Arg59 is the first residue to notice on this target. It is long and positively charged, and it sits beside Gly58 in a loop between two strands. Those strands offer Tyr54, Gln56, Lys57, Ser60, Ile61 and Trp62, while nearby helices add Ile25, Thr26, Asp27, Lys30, Ala36 and Tyr40. The target is a winged helix-turn-helix domain-containing protein from Phycisphaerae, and the binder is an antibody Fv with a heavy chain (HC) and a light chain (LC).

Every structure and outcome here is computed, not measured, so real experiments could tell a different story. Numbering runs sequentially along each chain, not by an antibody scheme.

Target sequence: MRETIGQAAGQIWHLLANTSEPINITDIPKRTKLTAQIAYQGLGWLAREEKIEYNQKGRSIWISLK

Starting design: VH: QVQLQESGPGLVKPSETLSLTCTVSGGSITEIFVNWTWIRQSPGKGLEWIGHIDSNRDTDYNPSLKSRLTISIDTSKTQFSLKLSSVTAADTAIYYCVREELIPFSDIWGQGTMVTVSS VL: DIQMTQSPSSLSASVGDRVTITCQASQDIDDKLNWYQQKPGKAPKLLIYDADNLQTGVPSRFSGSGSGTDFTFTISSLQPEDIATYFCQHGDENTVAFGGGTKVEIK

Folding the sequences together gives this model.
Amino acid sequence: MRETIGQAAGQIWHLLANTSEPINITDIPKRTKLTAQIAYQGLGWLAREEKIEYNQKGRSIWISLK
Amino acid sequence: QVQLQESGPGLVKPSETLSLTCTVSGGSITEIFVNWTWIRQSPGKGLEWIGHIDSNRDTDYNPSLKSRLTISIDTSKTQFSLKLSSVTAADTAIYYCVREELIPFSDIWGQGTMVTVSS
Amino acid sequence: DIQMTQSPSSLSASVGDRVTITCQASQDIDDKLNWYQQKPGKAPKLLIYDADNLQTGVPSRFSGSGSGTDFTFTISSLQPEDIATYFCQHGDENTVAFGGGTKVEIK
Repeated sequence: MRETIGQAAGQIWHLLANTSEPINITDIPKRTKLTAQIAYQGLGWLAREEKIEYNQKGRSIWISLK
Repeated sequence: QVQLQESGPGLVKPSETLSLTCTVSGGSITEIFVNWTWIRQSPGKGLEWIGHIDSNRDTDYNPSLKSRLTISIDTSKTQFSLKLSSVTAADTAIYYCVREELIPFSDIWGQGTMVTVSS
Repeated sequence: DIQMTQSPSSLSASVGDRVTITCQASQDIDDKLNWYQQKPGKAPKLLIYDADNLQTGVPSRFSGSGSGTDFTFTISSLQPEDIATYFCQHGDENTVAFGGGTKVEIK
């Protein structure tokens, strides 16, 4: 379980590193082929490591690398 | 468990300002990724989004109401409020306050309060 | 502005019937469409978010599908407690719009 979340964080980091623009948080599970639960836990891992930023616009939340 | 309760006058005269308050209990009003939202419902227009405010006090307003509308937060009272100026009969509706959690999306609605605009 | 066109405006069905409601957006909204149930005298209740995700505690007979502009809400086997008005809703960065509603009755 912990290994799975660390792997998810790595996949999400790779996705973000390979794009020049912020990604809508709800697109991250689709683009990484992770379940939403695992994807959001992976994002939490990256946030705790201070590797990502969140930007809220209305109902949308945009994710980018720090 | 978070609960929301609308309060304010049920009767407002035309041209005056409609003022409503939503009291939030069982939770915080400063949570990130939460919108504090007003929605109204009338026989003529059905459900209509009014606007929202987030923990950064950033607001988004329905363009049709924007020129008359203010939404604000009072963190010391754990409340958020709606002010709609220059009301007419078209503003008669049931007004709901809503807590929208954005990831994953979910919400909690107040029970609604009827506001009638009449002389 | 994004407009949501919901159909039908009302329907009657028997207990056990499959009920289908549609919602069409005036432009591509990806999967950013929610479905609500409203019983008389009550606030709307969220059933489905982002087109096809069932909210916690919602019975599995409710489902949603679609993306882009065309969305479908289904009750696989109508129950007496499902008598209500159902609404679609779109929300994104600064746009929130509701469909006109579908009143569902038991015949």

Each mutant below is built on the best design so far and compared with it.

## Mutant 1: LC Gly91Thr, Thr95Pro, Val96Ala

All three swaps sit in CDR-L3. LC Val96 packs against target Arg59, Gly91 only grazes it, and Thr95 has no steady contact. Modeling suggests that, upon this triple swap, the binder loses affinity for the target, so the starting design stays in place. Thr91 now packs on Arg59, but Ala96 hardly reaches it, and three other contacts with Arg59 disappear: those of HC Phe105, LC Gln89 and LC Asp92. The smaller Ala96 probably covers the arginine less well, though the swaps can't be separated.

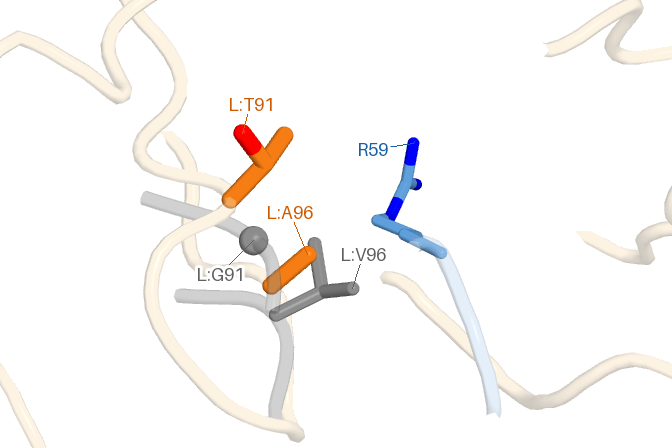
LC Gly91Thr and Val96Ala near target Arg59, with the old side chains in gray, the new ones in orange and the target in blue. Each close-up shows one of several predicted models, with close polar atoms joined by dashes; the description keeps to bonds found in a majority of the models.

## Mutant 2: HC Phe33Gly, Asp60His

HC Phe33, in CDR-H1, packs on target Tyr54 and Ile61. HC Asp60, in CDR-H2, lightly touches Gly58. The outcome of the paired swap is a large predicted loss of binding to the target, and the starting design remains the best. The model finds no binding arrangement it trusts, so new contacts can't be read. A likely factor is that glycine has no side chain to cover Tyr54 and Ile61.

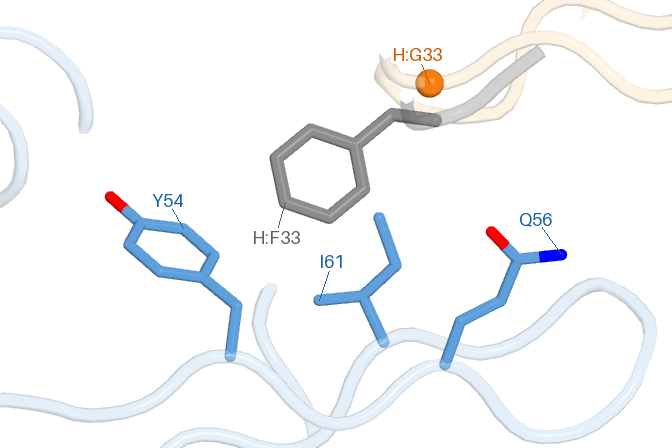
HC Phe33Gly beside target Tyr54, Gln56 and Ile61.

## Mutant 3: HC Phe33Trp, Phe105Trp, LC Asp92Trp

HC Phe33 covers target Tyr54 and Ile61, HC Phe105 in CDR-H3 packs on Arg59, and the backbone of LC Asp92 hydrogen-bonds to the backbone of Arg59. According to the structural model, the three tryptophans leave predicted binding to the target essentially unaffected, and the best design so far is kept. Both HC tryptophans hold the old packing. LC Trp92 loses its contact, while LC Glu93 shifts its backbone bond from Gly58 to Arg59 and gives up its hydrogen bond to Trp62. The two HC positions seem to accept a larger aromatic ring.

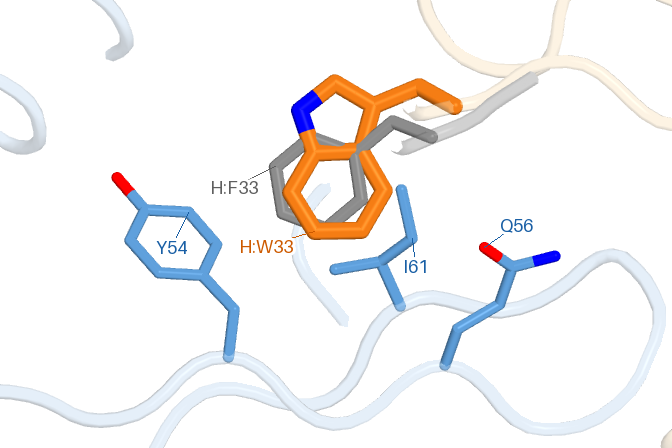
HC Phe33Trp beside target Tyr54, Gln56 and Ile61.

## Mutant 4: HC Ile103Val, Phe105Tyr

Both residues are in CDR-H3. HC Ile103 packs on target Ile25 and Ile61, and HC Phe105 on Arg59. Modeling suggests that, upon these two swaps, the binder retains its affinity for the target, and the best design so far does not change. Val103 keeps its apolar contacts and adds Tyr40. Tyr105 still packs on Arg59 and also hydrogen-bonds to it, while LC Glu93 loses its backbone bond to Gly58. Both swaps are conservative in size and character, which fits the small effect.

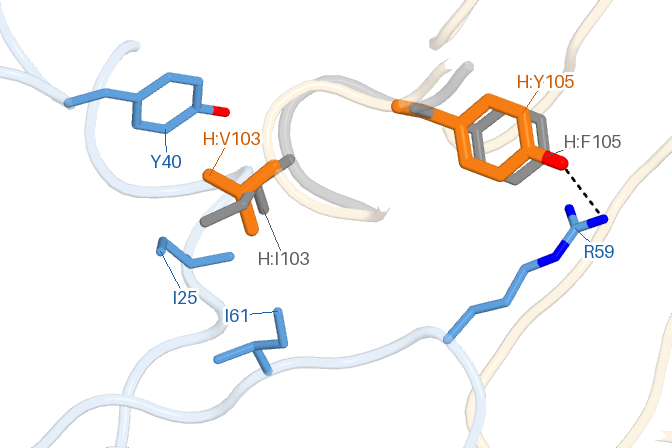
HC Ile103Val and Phe105Tyr near target Ile25, Tyr40, Arg59 and Ile61.

## Mutant 5: HC Val34Thr, Asn35Lys, Leu102Arg

In CDR-H1, HC Val34 brushes target Gln56, and Asn35 hydrogen-bonds to Gln56 and to the backbone of Gly58. In CDR-H3, HC Leu102 packs on Gln56, Arg59 and Ile61. The outcome of the triple swap is a large predicted loss of binding to the target, so it is set aside. No reliable placement emerges to show new contacts. Lys35 and Arg102 both bring positive charge toward Arg59, and repulsion is a plausible cause.

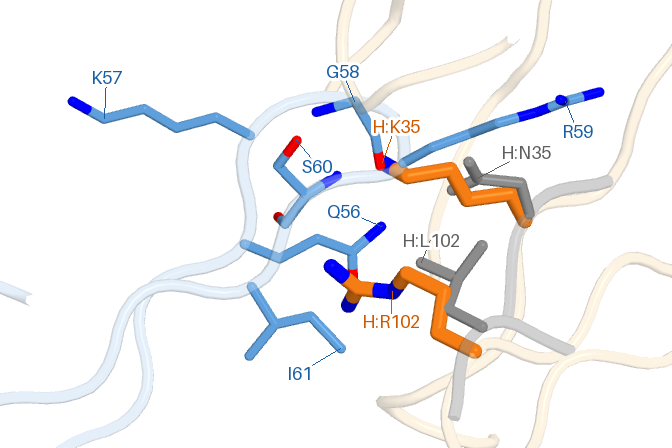
HC Leu102Arg and Asn35Lys laid onto the earlier design's pose, near target Gln56, Gly58, Arg59 and Ile61.

## Mutant 6: LC Asp30Gln, Glu93His

LC Asp30, in CDR-L1, lies close to target Asp27, a like charge. LC Glu93, in CDR-L3, packs on Lys57, hydrogen-bonds to Trp62 and pairs its backbone with that of Gly58. According to the structural model, the two swaps decrease predicted binding to the target, and the best design so far stands. Gln30 makes no steady contact, His93 only skims Lys57, Gly58 and Ser60, and the backbone bond from LC Asp92 to Arg59 is gone. Losing Glu93's negative charge near Lys57 may matter most, but the pair was tested together.

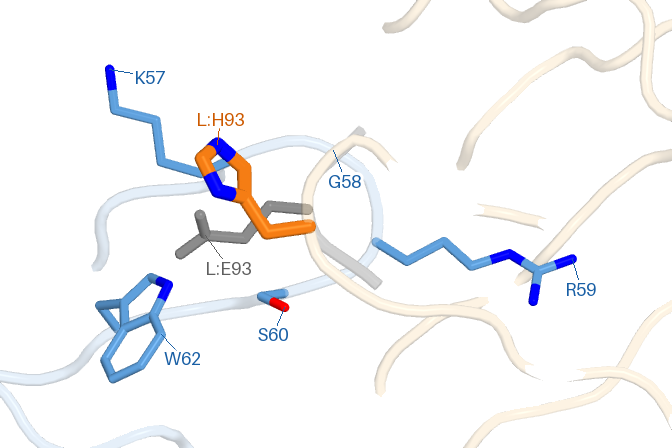
LC Glu93His near target Lys57, Gly58, Arg59, Ser60 and Trp62.

## Mutant 7: HC Leu102Gln, Phe105His

HC Leu102 packs on target Gln56, Arg59 and Ile61, and HC Phe105 on Arg59. Modeling suggests that, upon this paired swap, the binder loses much of its affinity for the target, and the design beneath it is retained. The predicted complex is too uncertain to show what the new residues touch. Polar Gln102 is probably a poorer partner for apolar Ile61 than leucine is.

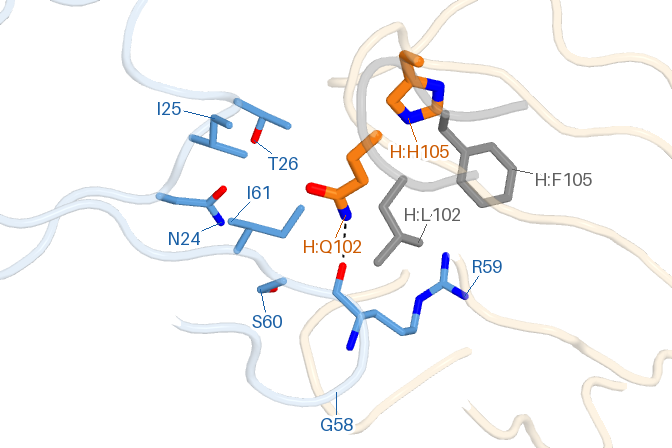
HC Leu102Gln and Phe105His near target Ile25, Arg59 and Ile61.

## Mutant 8: HC Phe33Met, LC Asp31Glu

HC Phe33 packs on target Tyr54 and Ile61, while LC Asp31, in CDR-L1, forms a salt bridge with Lys30. The outcome of these swaps is a large predicted loss of binding to the target, and neither is carried forward. Again the model commits to no clear interface. Glu31 keeps the negative charge, whereas Met33 gives up the aromatic ring facing Tyr54, so the HC swap is the likelier problem, though not a proven one.

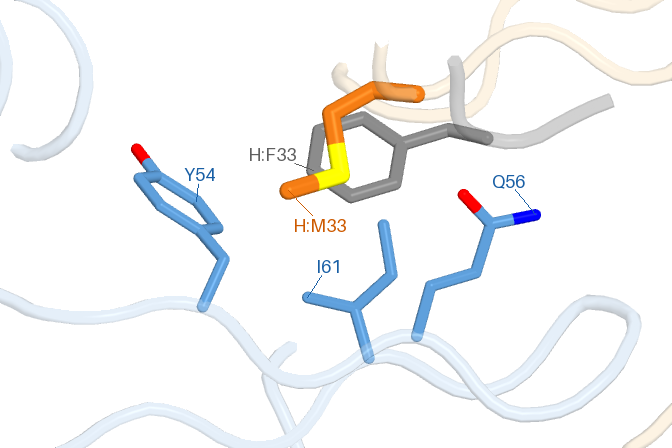
HC Phe33Met beside target Tyr54, Gln56 and Ile61.

## Mutant 9: HC Asp54Gln, LC Asp30Tyr, Gly91Ser

HC Asp54, in CDR-H2, grazes target Gln56. LC Asp30 sits near the like-charged Asp27, and LC Gly91 lightly touches Arg59. According to the structural model, this triple swap strongly decreases predicted binding to the target, and the best design so far is unchanged. The new contacts can't be resolved with confidence. Since the old residues make only weak or unfavorable contacts, nothing in them explains so large a drop.

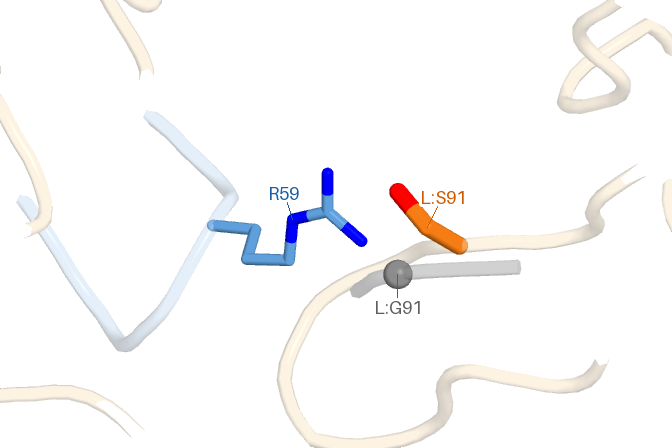
LC Gly91Ser near target Arg59.

## Mutant 10: HC Asn35Ser, Leu102Ala

HC Asn35 hydrogen-bonds to target Gln56 and the backbone of Gly58, and HC Leu102 packs on Gln56, Arg59 and Ile61. Modeling suggests that, upon these swaps, the binder retains its affinity for the target, without displacing the best design so far. Ser35 makes only light contacts, and Ala102 keeps just Ile61. HC Ile103 loses Ile61, and LC Lys32 and Gln89 lose hydrogen bonds to Thr26 and Arg59. In exchange, the backbone of HC Val34 bonds to Gln56, HC Asp54 packs on Gln56 and HC Glu100 packs on Arg59. These gains may offset the losses.

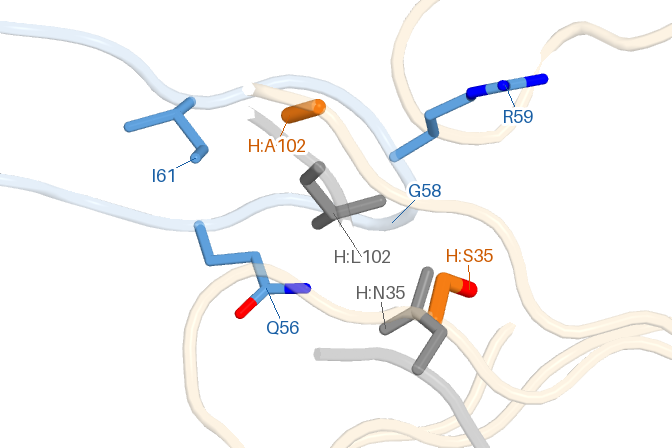
HC Leu102Ala and Asn35Ser near target Gln56, Gly58, Arg59 and Ile61.

## Mutant 11: HC Leu102Tyr, Phe105Asn, LC Glu93Gln

HC Leu102 packs on target Gln56, Arg59 and Ile61, HC Phe105 packs on Arg59, and LC Glu93 touches Lys57, Gly58 and Trp62. The outcome of the triple swap is a large predicted loss of binding to the target, so the previous design is kept. No dependable pose is available for comparison. Gln93 is close to glutamate in size but lacks the charge that suits Lys57, which may contribute.

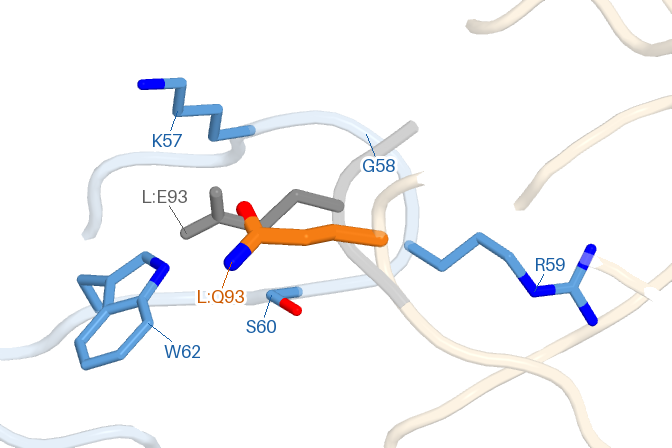
LC Glu93Gln near target Lys57, Gly58, Arg59, Ser60 and Trp62.

## Mutant 12: HC Asn35Asp, Phe105His, LC Asp92Tyr

HC Asn35 hydrogen-bonds to target Gln56 and the Gly58 backbone, HC Phe105 packs on Arg59, and LC Asp92 pairs with Arg59 backbone to backbone. According to the structural model, these swaps strongly decrease predicted binding to the target, and none is adopted. The interface is not placed confidently. Asp35 puts a full charge where a neutral polar group had fitted, one possible cause among three swaps.

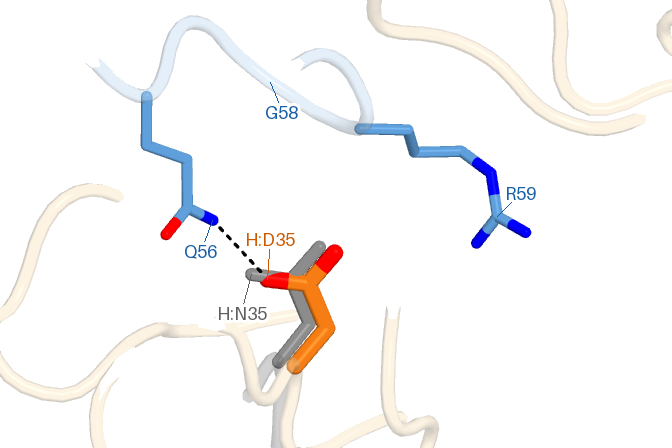
HC Asn35Asp near target Gln56, Gly58 and Arg59.

## Mutant 13: HC Phe33Tyr, Phe105Asp, LC Gly91Lys

HC Phe33 packs on target Tyr54 and Ile61, HC Phe105 packs on Arg59, and LC Gly91 grazes Arg59. Modeling suggests that, upon this triple swap, the binder loses much of its affinity for the target, and the starting design is still the one to beat. The model offers no trustworthy new contacts. Lys91 places a positive charge near Arg59, so repulsion is a reasonable suspect.

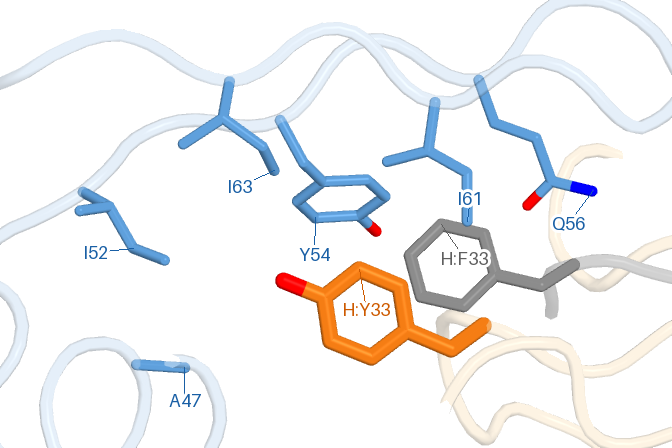
HC Phe33Tyr near target Tyr54, Gln56 and Ile61.

## Mutant 14: HC Phe33Tyr, Asn35Thr, Asp60Ser

HC Phe33 packs on target Tyr54 and Ile61, HC Asn35 hydrogen-bonds to Gln56 and the Gly58 backbone, and HC Asp60 barely meets Gly58. The outcome of these three swaps is a predicted gain in binding to the target, and this mutant becomes the best design so far. Tyr33 keeps the packing, and its backbone bonds to Gln56, as does that of HC Val34. Thr35 packs on Arg59, HC His52 does too, and HC Asp54 hydrogen-bonds to the Gly58 backbone. Contacts to Arg59 from HC Phe105, LC Gln89 and LC Asp92 are lost. The new HC contacts may outweigh those losses, but the credit can't be divided.

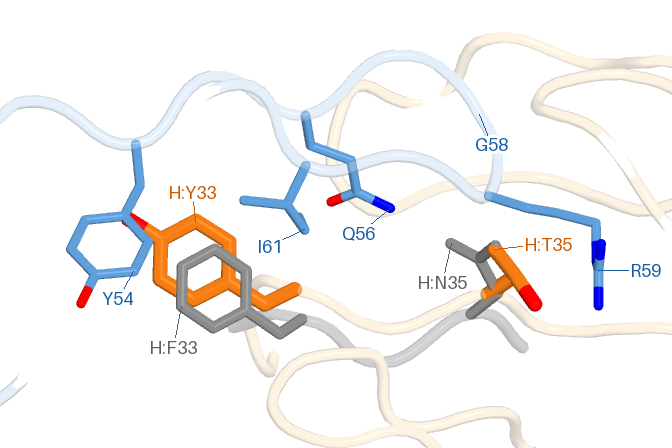
HC Phe33Tyr and Asn35Thr near target Tyr54, Gln56, Gly58, Arg59 and Ile61.

## Mutant 15: HC Tyr33Leu, Asn56Phe, LC Tyr49Met

HC Tyr33 packs on target Tyr54 and Ile61, with a backbone bond to Gln56. HC Asn56, in CDR-H2, hydrogen-bonds to the Gln56 backbone, and LC Tyr49, in the framework, brushes Ala36. According to the structural model, the triple swap strongly decreases predicted binding to the target, leaving mutant 14 as the best design so far. No firm pose shows the new contacts. Leu33 is apolar but not aromatic, and Phe56 cannot replace asparagine's side-chain hydrogen bond; either could hurt.

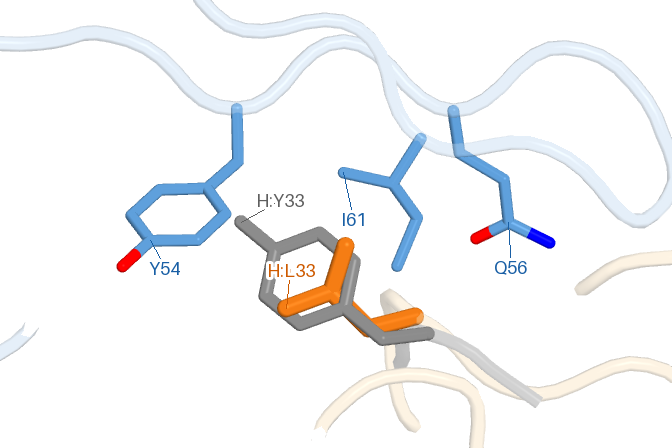
HC Tyr33Leu beside target Tyr54, Gln56 and Ile61.

## Mutant 16: HC His52Leu, LC Asp92Ser

HC His52, in CDR-H2, packs on target Arg59, and LC Asp92 hydrogen-bonds to Arg59 through its backbone. Modeling suggests that, upon these two swaps, the binder gains affinity for the target, and both are carried forward in the new best design so far. Leu52 still packs on Arg59, Ser92 keeps the backbone bond, and LC Glu93 gains a hydrogen bond to Trp62. That added bond may help, but contacts this similar don't fully explain the gain.

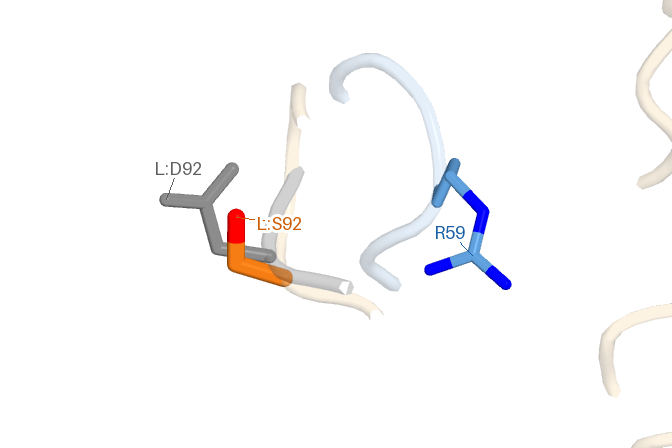
LC Asp92Ser near target Arg59.

## Mutant 17: HC Asp54Ser, Ser55Arg, Ser60Glu

In CDR-H2, HC Asp54 packs on target Gly58 and hydrogen-bonds to its backbone, HC Ser55 hydrogen-bonds to Gln56, and HC Ser60 has no steady contact. The outcome of the triple swap is a large predicted loss of binding to the target, so mutant 16 keeps its place. Ser54 just touches Gln56, Arg55 finds no steady partner, and Glu60 grazes Gly58. Hydrogen bonds from HC Asn56, LC Lys32 and LC Glu93 also vanish. Arg55 adds positive charge near Lys57 and Arg59, a plausible contributor.

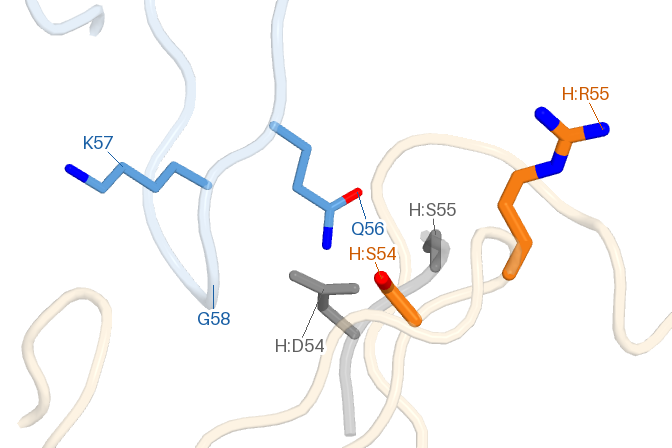
HC Asp54Ser and Ser55Arg near target Gln56, Lys57 and Gly58.

## Mutant 18: HC Tyr33Phe, LC Glu93Asp, Thr95Asn

HC Tyr33 packs on target Tyr54 and Ile61. LC Glu93 packs on Lys57 and Ser60, hydrogen-bonds to Trp62 and pairs its backbone with that of Arg59, while LC Thr95 lightly touches Arg59. According to the structural model, these swaps strongly decrease predicted binding to the target, and mutant 16 is retained. Phe33 keeps the packing and gains a backbone bond to Gln56, but Asp93 makes only faint contacts and Asn95 none that last. HC Ile103 loses Tyr54, HC Pro104 loses Tyr40, and LC Lys32 loses the Thr26 backbone. Aspartate keeps the charge but is shorter, which probably weakens its reach.

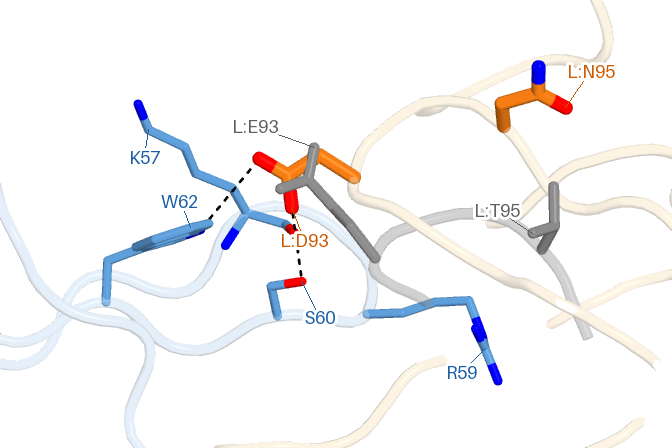
LC Glu93Asp and Thr95Asn near target Lys57, Arg59, Ser60 and Trp62.

## The best design overall

Mutant 16 finishes as the best design, with a large predicted gain over the start. It carries HC Phe33Tyr, Asn35Thr, His52Leu and Asp60Ser, plus LC Asp92Ser.

Final design: VH: QVQLQESGPGLVKPSETLSLTCTVSGGSITEIYVTWTWIRQSPGKGLEWIGLIDSNRDTSYNPSLKSRLTISIDTSKTQFSLKLSSVTAADTAIYYCVREELIPFSDIWGQGTMVTVSS VL: DIQMTQSPSSLSASVGDRVTITCQASQDIDDKLNWYQQKPGKAPKLLIYDADNLQTGVPSRFSGSGSGTDFTFTISSLQPEDIATYFCQHGSENTVAFGGGTKVEIK

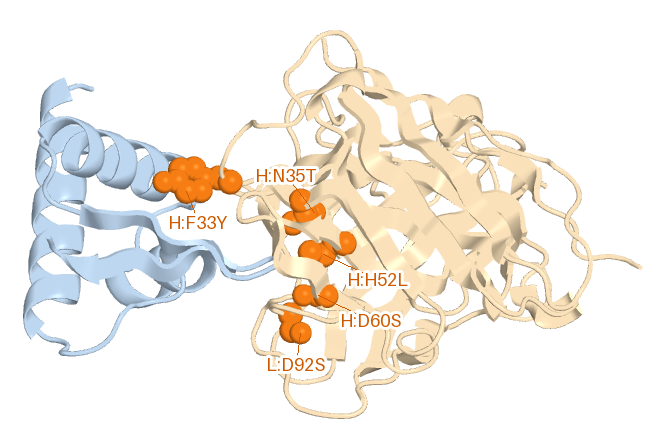
The whole final complex, with the target in pale blue, the binder in pale orange and the side chains that differ from the start as orange spheres.

## What this target wants from a binder

The predictions favor an aromatic residue at HC 33, against target Tyr54 and Ile61. Tyrosine appears in the best design and tryptophan is tolerated, while glycine, methionine and leucine all appear in mutants that fare far worse. HC 35 favors a small, neutral polar residue: threonine and serine are accepted, but lysine and aspartate coincide with large losses.

Around Arg59, the predictions favor apolar or aromatic cover. Leucine suits HC 52, and HC 105 accepts phenylalanine, tyrosine or tryptophan, but histidine, asparagine and aspartate appear only in losing mutants. At HC 102, leucine or even alanine serves, whereas arginine, glutamine and tyrosine do not fare well. HC 103 can be isoleucine or valine. Added positive charge near Arg59 is best avoided.

LC 93 favors glutamate, with both its charge and its length: histidine, glutamine and aspartate all accompany losses. At LC 92 the backbone makes the contact, so a small serine is enough. HC Asp54, Ser55 and Asn56 are worth keeping for their hydrogen bonds to Gln56 and Gly58, and LC Gly91 is safest unchanged. Most of these swaps were tested in company, so each preference is a guide for the next design, not a rule.